The target is a bacterial DUF3168 domain-containing protein.

Target sequence: MNPKLAKWETRLHKLVREIDHHLENRYGDVWPLHPSRPKRGAAANPQYDGLFRVTAAFSAGYGSHLGPGYIVQIEIVTLSKVPADIREKIEQEAVDMLRAGLPEAFPGRELSVERDGPVFKIFGDLSID

Starting minibinder sequence: SEIERRIRQLQGRMEALAVEQIQLKAQVKANPDAIDKAERIEEIQRMLFEIWNEIMKLKRKLQ

Folding the sequences together gives this model.
């Protein structure tokens, strides 16, 4: 693996895990956990346990007006109906944390976060040179 | 040009990887115990990022 890619991924995934941890602390008891979902702390990677699955993955941007970037998804893993306005509030809180954390994780890089349909996208200076 | 041919090559590789990733995501949704496929999905997203960066580098050489 490219060492610069590994460093980029480590920094991004650390920020994403901090966001997941925060959402679990604030909202992790609000809805019943999906019956098949491990309780918080049961998995080594927090995207696989608890109420929230927060992920970030690079996309080439096919079919998107924002183009290539990192797609960030916030999934609330429950069988309960989550009202759309509440889901949007939780998503906005996560996006606010992402926007605040990106300058610390990637100093000196011009990066933006915007909604791209059903997901959010980190885009801008993504070079790993 | 040779640079343009290389860019088309890399774009084709990105498209093939994106198709494979879509198929893997559907398979993992149907069988969440498919850990090897989930690991391949993560590998593909990293490959896509590297290829995209190479394409951008080559496009700058055309200017």
């Amino acid at each position: 693996m490219n060492p610069k890619l590994a460093k980029w991924e480590t920094r991004l995934h650390k920020l994403v895990r901090e966001i997941d941890h925060h959402l679990e602390n604030r909202y992790g008891d609000v809805w019943p956990l999906h019956p098949s979902r491990p309780k918080r702390g049961a998995a080594a990677n927090p995207q696989y346990d608890g109420l929230f699955r927060v992920t970030a993955a690079f996309s080439a941007g096919y079919g998107s007006h924002l183009g290539p970037g990192y797609i960030v998804q916030i999934e609330i893993v429950t069988l309960s109906k989550v009202p759309a306005d509440i889901r949007e509030k939780i998503e906005q809180e996560a996006v606010d944390m992402l926007r605040a954390g990106l300058p610390e994780a990637f100093p000196g890089r011009e990066l933006s976060v915007e909604r791209d349909g059903p997901v959010f996208k980190i885009f801008g200076d993504l070079s790993i040179d | 040009s040779e640079i343009e041919r290389r860019i088309r090559q890399l774009q084709g590789r990105m498209e093939a990887l994106a198709v494979e990733q879509i198929q893997l995501k559907a398979q993992v949704k149907a069988n969440p115990d498919a850990i090897d496929k989930a690991e391949r999905i993560e590998e593909i997203q990293r490959m896509l990022f590297e290829i995209w960066n190479e394409i951008m580098k080559l496009k700058r050489k055309l200017q």

All structures and binding effects here are computed rather than measured, so they may not hold in the lab.

What does p.Gln45Leu/p.Asn53Arg do to the starting binder? In its second helix, Gln45 lies against target Ala57 and hydrogen-bonds to Glu9 and the Phe58 backbone. Binder Asn53 rests on target Ile128 and hydrogen-bonds to its backbone.

Prediction: The variant is predicted to bind worse, and cannot be placed reliably on the target. Leucine's side chain forms no hydrogen bonds and arginine is much longer than asparagine, so either replacement could be responsible.

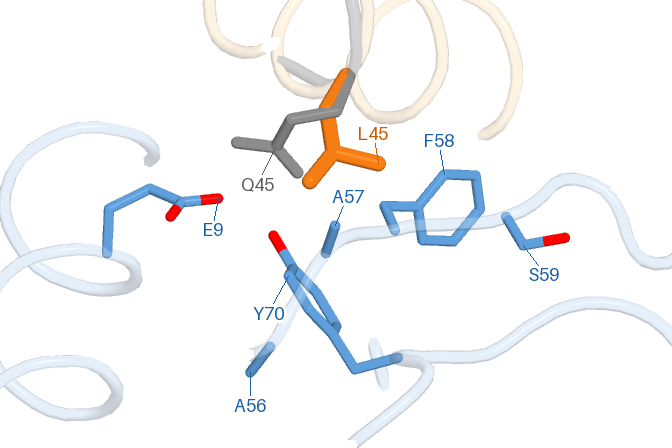
Binder p.Gln45Leu, overlaid on the earlier pose near target Glu9, Ala57 and Phe58, with the old side chain gray, the new one orange and target residues blue. Only one of the repeated predictions is pictured each time, with dashes for its possible hydrogen bonds; only those that persist from model to model count as bonds in the text.

How does p.Phe49Leu fare? Phe49, in the binder's second helix, nestles among target Leu5, Trp8, Phe58, Tyr70 and Ile128.

Prediction: It is predicted to bind worse than the start, with no dependable pose. Leucine is still hydrophobic, but probably fits this aromatic-rich pocket less well than a flat ring.

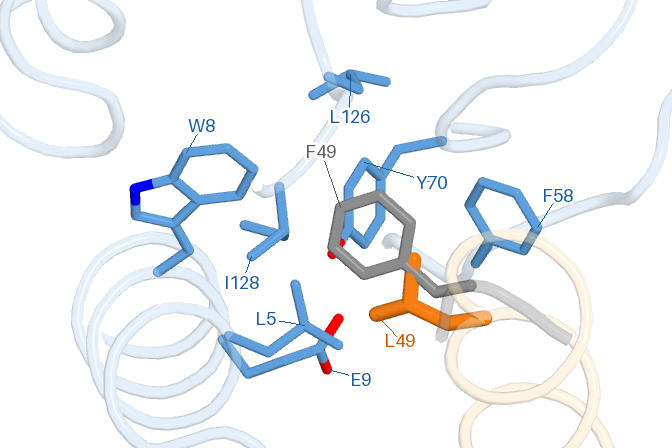
Binder p.Phe49Leu among target Leu5, Trp8, Phe58 and Tyr70.

What about p.Phe49Tyr/p.Asn53Met? This adds a hydroxyl to the binder's ring in that pocket and replaces the amide that bonds to the target's Ile128 backbone.

Prediction: Worse binding is expected, and the placement is uncertain. The hydroxyl may crowd the pocket, or the loss of asparagine's hydrogen bond may be the cost.

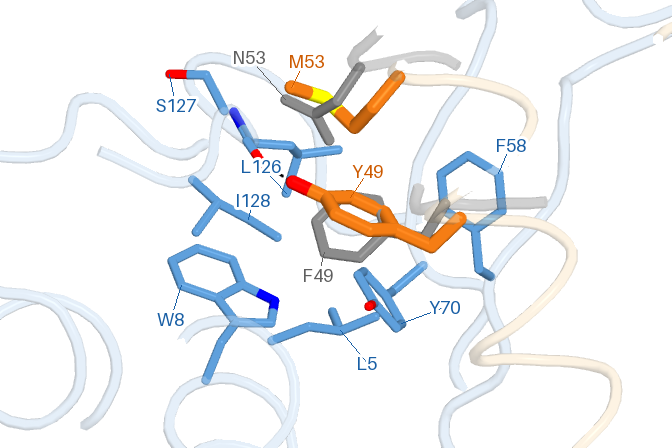
Binder p.Phe49Tyr/p.Asn53Met with target Trp8, Phe58, Tyr70 and Ile128.

What follows from p.Glu50Asn? The binder's Glu50, also in the second helix, leans on target Leu5.

Prediction: This variant is predicted to bind worse and finds no convincing position. A shorter, neutral side chain might lose the reach to target Leu5 or a useful charge, though the contacts do not settle the cause.

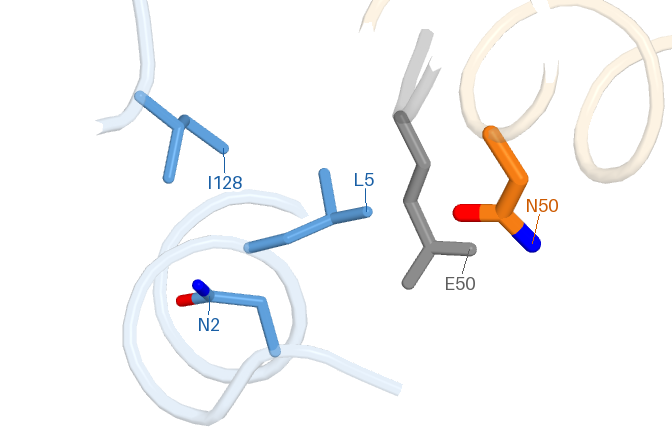
Binder p.Glu50Asn near target Asn2, Leu5 and Ile128.

How does the binder's first helix respond to p.Met14Gln? Its Met14 sits against target Ala60.

Prediction: Modelled binding is worse, with no trustworthy arrangement of the two chains. Glutamine is about methionine's size, but its polar amide is probably a poorer partner for alanine's methyl group.

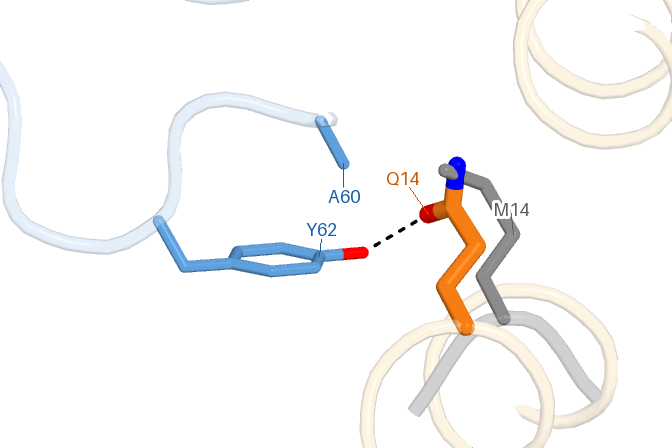
Binder p.Met14Gln beside target Ala60 and Tyr62.

What happens with p.Gln45Trp? The binder's glutamine touches target Ala57 while hydrogen-bonding to Glu9 and the Phe58 backbone.

Prediction: The tryptophan variant is predicted to bind worse, and its pose is unresolved. A bulky indole may not fit so close to the target's strand, and would give up glutamine's polar contacts with little in return.

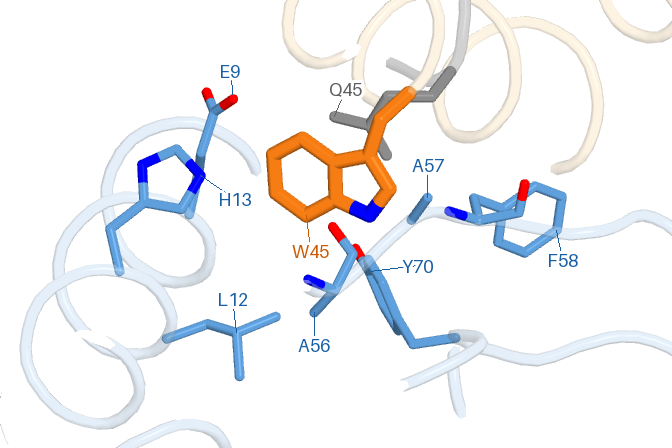
Binder p.Gln45Trp with target Glu9, Leu12, His13, Ala57 and Phe58.

Where does p.Met14Trp/p.Asn53Arg lead? It enlarges a side chain on each binder helix, at the contacts with target Ala60 and Ile128 respectively.

Prediction: The pair is predicted to bind worse, without a reliable pose, so the start remains the incumbent, the best design so far. Excess bulk at either site is a plausible cause.

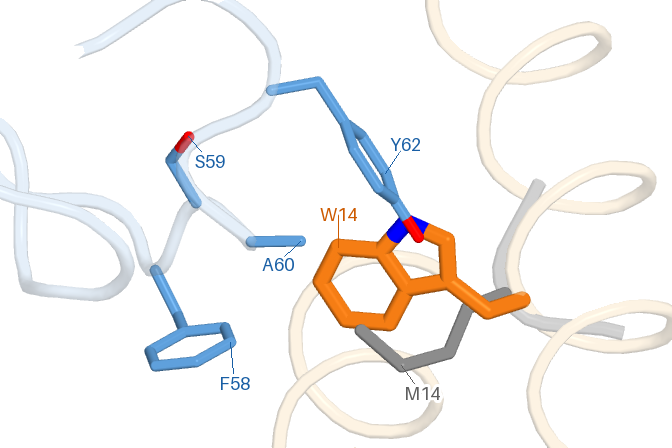
Binder p.Met14Trp, overlaid on the earlier pose near target Phe58, Ala60 and Tyr62.

What does p.Glu15Phe change? Glu15, in the binder's first helix, only grazes target Tyr62.

Prediction: This variant is predicted to bind better and becomes the incumbent. Binder Phe15 lies against target Tyr62, and its backbone hydrogen-bonds to that residue. An aromatic ring likely covers this loop tyrosine better than a carboxylate, which prefers to stay in water.

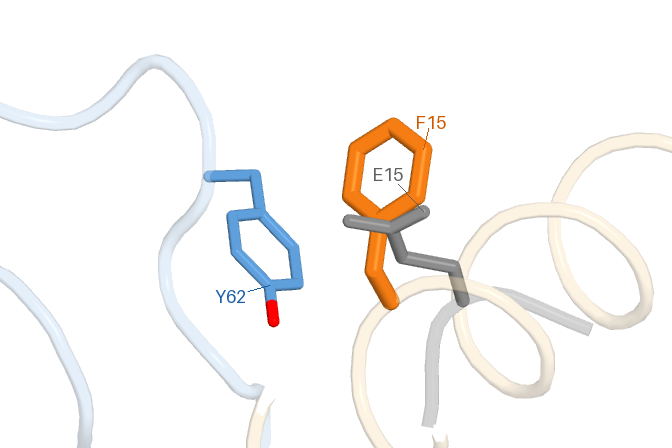
Binder p.Glu15Phe beside target Tyr62.

With Phe15 carried forward, how does the binder take p.Asn53His? In the incumbent, Asn53 touches target Ser127 and Ile128 and hydrogen-bonds to the latter's backbone.

Prediction: Far worse binding is predicted, and no clear pose emerges. Histidine can form hydrogen bonds too, but its ring probably cannot present them with the geometry of the small amide.

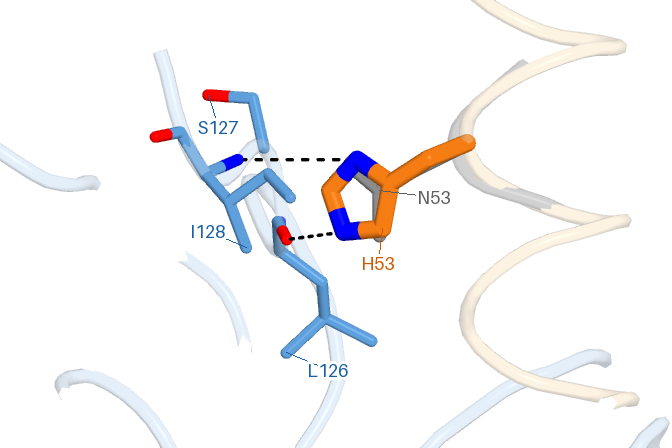
Binder p.Asn53His against target Leu126, Ser127 and Ile128.

And p.Asn53Arg on its own? The same binder amide, beside target Ser127 and Ile128, gives way to a long, positively charged side chain.

Prediction: It too is predicted to bind far worse, with its placement in doubt. Arginine likely overshoots the backbone that asparagine reaches. It may therefore have contributed to both earlier results that included it, though that does not clear its partners.

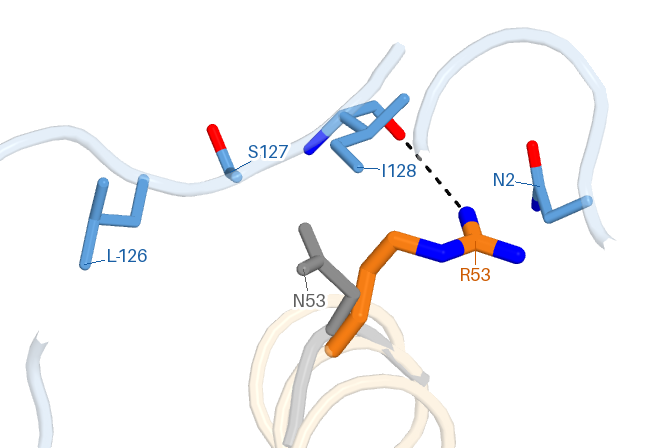
Binder p.Asn53Arg near target Asn2, Ser127 and Ile128.

What comes of p.Gln45Ala/p.Phe49His? Binder Gln45 still touches target Ala57 and bonds to Glu9 and the Phe58 backbone. Binder Phe49 occupies the pocket of target Leu5, Trp8, Phe58, Tyr70, Leu126 and Ile128.

Prediction: The variant is predicted to bind far better, and both replacements join the incumbent. Binder Ala45 fits against target Ala57 and Phe58. Binder His49 keeps most of the pocket contacts and adds hydrogen bonds to target Tyr70 and the Leu126 backbone.

Elsewhere, binder Gln21 now bonds to the target's Phe58 backbone, binder Ile35 meets target Tyr48, and binder Arg46 forms a salt bridge with target Glu9. The binder loses the Phe15 backbone bond and the contact of its Asn53 with target Ser127. Histidine plausibly satisfies the pocket's polar groups while alanine lets the helix settle closer, but neither can be credited alone.

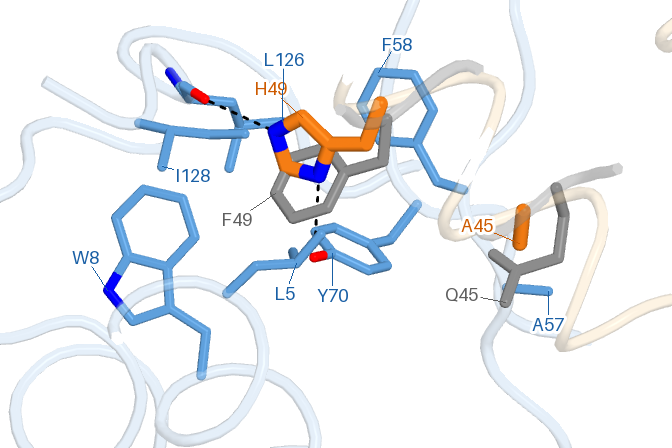
Binder p.Gln45Ala/p.Phe49His with target Trp8, Ala57, Phe58, Tyr70 and Leu126.

How does p.Asp33Ser/p.Leu48Trp compare with this incumbent? Asp33, in the binder's loop, brushes target Ser36 and Pro38, while Leu48 in its second helix presses on target Phe58.

Prediction: It is predicted to bind far worse and has no credible pose. Tryptophan may be too large beside target Phe58, although the loop replacement could also matter.

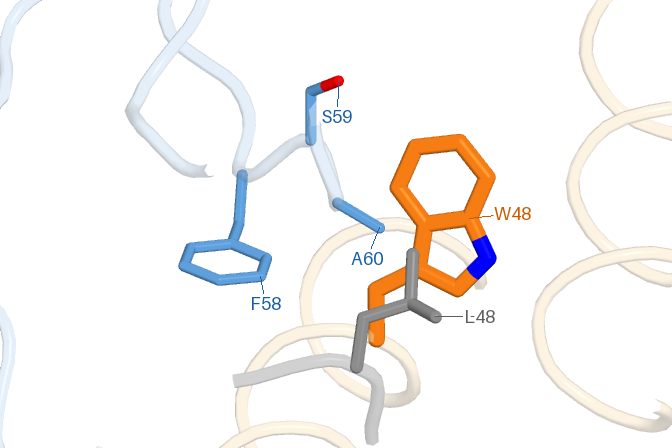
Binder p.Leu48Trp near target Phe58, Ser59 and Ala60.

What if p.Ala45Glu/p.His49Arg introduces charges? Binder Ala45 touches target Ala57 and Phe58, and binder His49 fills the pocket, bonded to target Tyr70 and the Leu126 backbone.

Prediction: Binding is predicted to be worse, and the binder shifts. Its Arg49 keeps those hydrogen bonds but no longer packs against target Trp8, Tyr70 or Ile128. Binder Glu45 bonds to the target's Phe58 backbone while binder Gln21 lets go of it. Other contacts appear at target Ser127 and vanish at Tyr48. Hydrogen bonds apparently cannot stand in for a ring's snug fit, though glutamate's size or charge may share the blame.

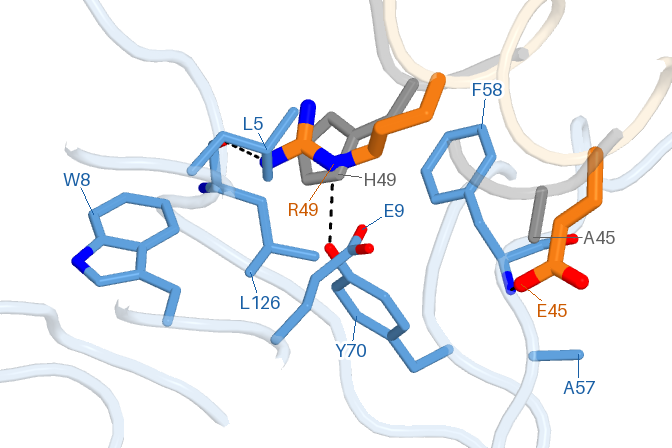
Binder p.Ala45Glu/p.His49Arg with target Trp8, Glu9, Phe58, Tyr70 and Leu126.

What is the effect of p.Gln21Ile? From the binder's first helix, Gln21 hydrogen-bonds to the backbone of target Phe58.

Prediction: The variant is predicted to bind far worse. Isoleucine makes no lasting target contact, binder Arg46 loses its salt bridge, and binder Leu48 leaves target Phe58. New contacts from the binder's loop region to target His34, Pro38 and Val77 do not compensate. Glutamine's bond probably helps hold the wider interface in register.

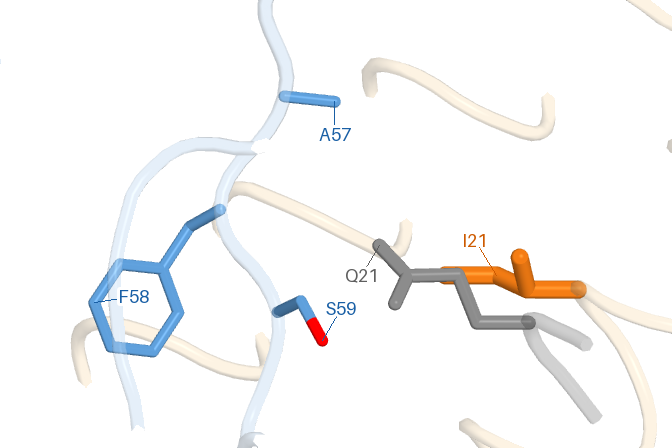
Binder p.Gln21Ile beside target Ala57, Phe58 and Ser59.

How does p.Arg46His/p.Trp52Ser play out in the second helix? Binder Arg46 touches target Met1 and pairs with Glu9, while binder Trp52 covers target Phe58, Pro68, Leu126 and Ser127.

Prediction: Computed binding is far worse, with no settled pose. Serine cannot supply tryptophan's broad nonpolar surface, and mostly neutral histidine is a poor salt-bridge partner, so both could contribute.

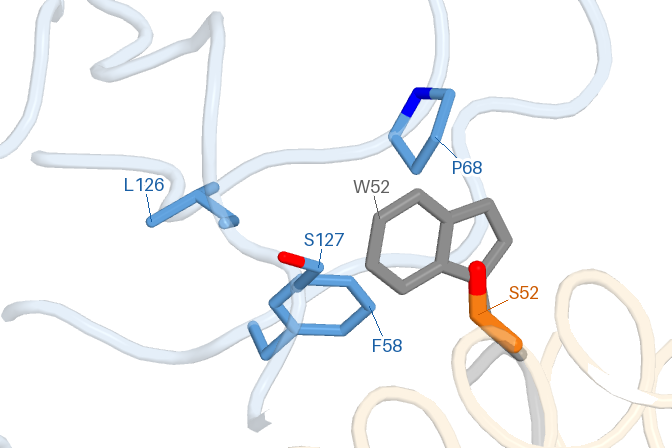
Binder p.Trp52Ser, overlaid on the earlier pose near target Phe58, Pro68, Leu126 and Ser127.

What about p.Ile41Leu/p.Leu48Phe, in the same helix? Binder Ile41 has no consistent contact with the target, whereas binder Leu48 rests on target Phe58.

Prediction: This pair is predicted to bind far worse, and its docking is uncertain. As with tryptophan, an aromatic ring at binder position 48 may crowd the site, but neither ring is tested alone.

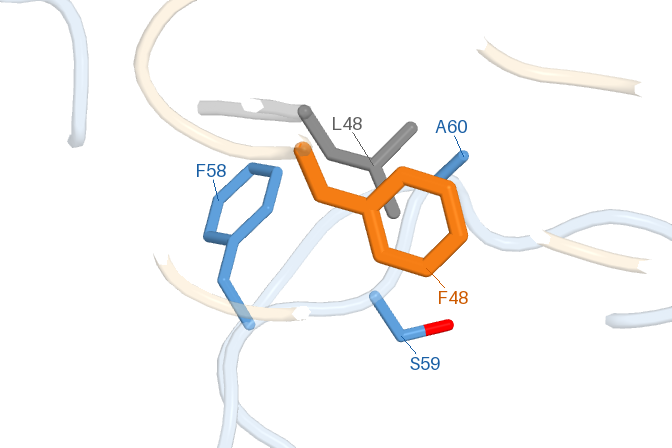
Binder p.Leu48Phe near target Phe58, Ser59 and Ala60.

What does p.Val28Tyr/p.His49Leu do? Val28, in the binder's first helix, skims target Arg53. Binder His49 combines pocket packing with bonds to target Tyr70 and the Leu126 backbone.

Prediction: It is predicted to bind worse. Binder Tyr28 lies against target Arg53, but binder Leu49 touches only target Leu5, Glu9 and Phe58, without histidine's hydrogen bonds. The binder's Gln21 bond and Arg46 salt bridge also go, although its Glu50 picks up target Met1. Leucine is the likelier cause, since it also scores below phenylalanine here.

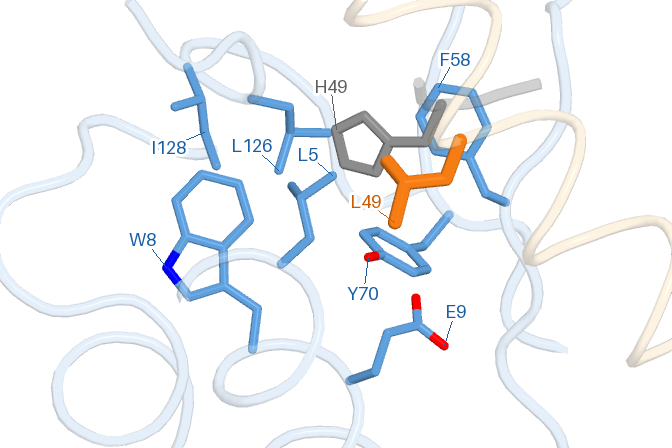
Binder p.His49Leu among target Leu5, Trp8, Glu9, Phe58 and Tyr70.

How does p.Lys25Tyr fare? Lys25, in the binder's first helix, makes glancing contact with target Ile71.

Prediction: The variant is predicted to bind better and becomes the incumbent. Binder Tyr25 only brushes target Ala57, Ile71 and Gln73. Binder Asp33 settles against target Ser36, while binder Glu42 comes near the similarly charged target Glu9. These contacts do not clearly explain the gain.

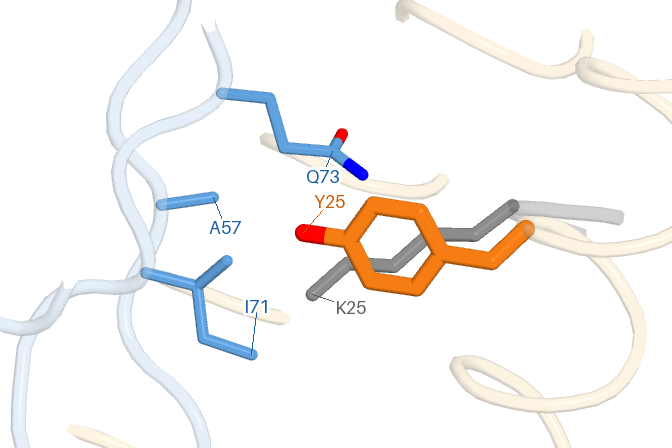
Binder p.Lys25Tyr near target Ala57, Ile71 and Gln73.

The best design overall carries p.Glu15Phe/p.Lys25Tyr/p.Gln45Ala/p.Phe49His. It is predicted to bind far better than the start, and its interface is modelled with confidence.

Final sequence: SEIERRIRQLQGRMFALAVEQIQLYAQVKANPDAIDKAERIEEIARMLHEIWNEIMKLKRKLQ

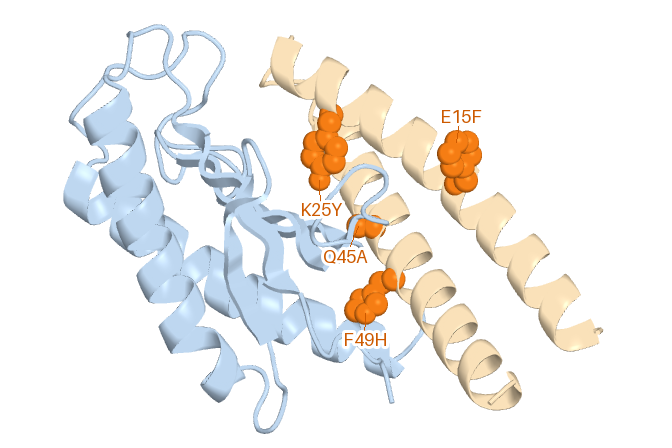
The final complex, with the target pale blue, the binder pale orange and side chains that differ from the start as orange spheres.

The predictions favor a binder that surrounds target Phe58 with close-fitting side chains and hydrogen-bonds to the nearby target backbone. On the binder's second helix, the preferred combination is a small alanine at 45 with histidine at 49, whose ring both fills the pocket and bonds to target Tyr70 and Leu126. Binder position 53 favors asparagine's short amide for the target's Ile128 backbone. Binder Leu48 and Trp52 supply nonpolar cover, and binder Arg46 pairs with target Glu9, though these are only replaced alongside other residues. Binder Glu50, which ends up bonded to target Asn2, is preferred over asparagine.

On the binder's first helix, the predictions favor methionine at 14 against target Ala60, an aromatic ring at 15 against target Tyr62, and glutamine at 21 to reach the target's Phe58 backbone. Tyrosine at 25 helps for less obvious reasons.

The clearest things to avoid in the binder, by these predictions, are histidine or arginine at 53, isoleucine at 21, tryptophan at 45, leucine at 49 and glutamine at 14. Paired replacements also cast doubt on aromatic bulk at 48, a small residue at 52, and charges at 45 and 49.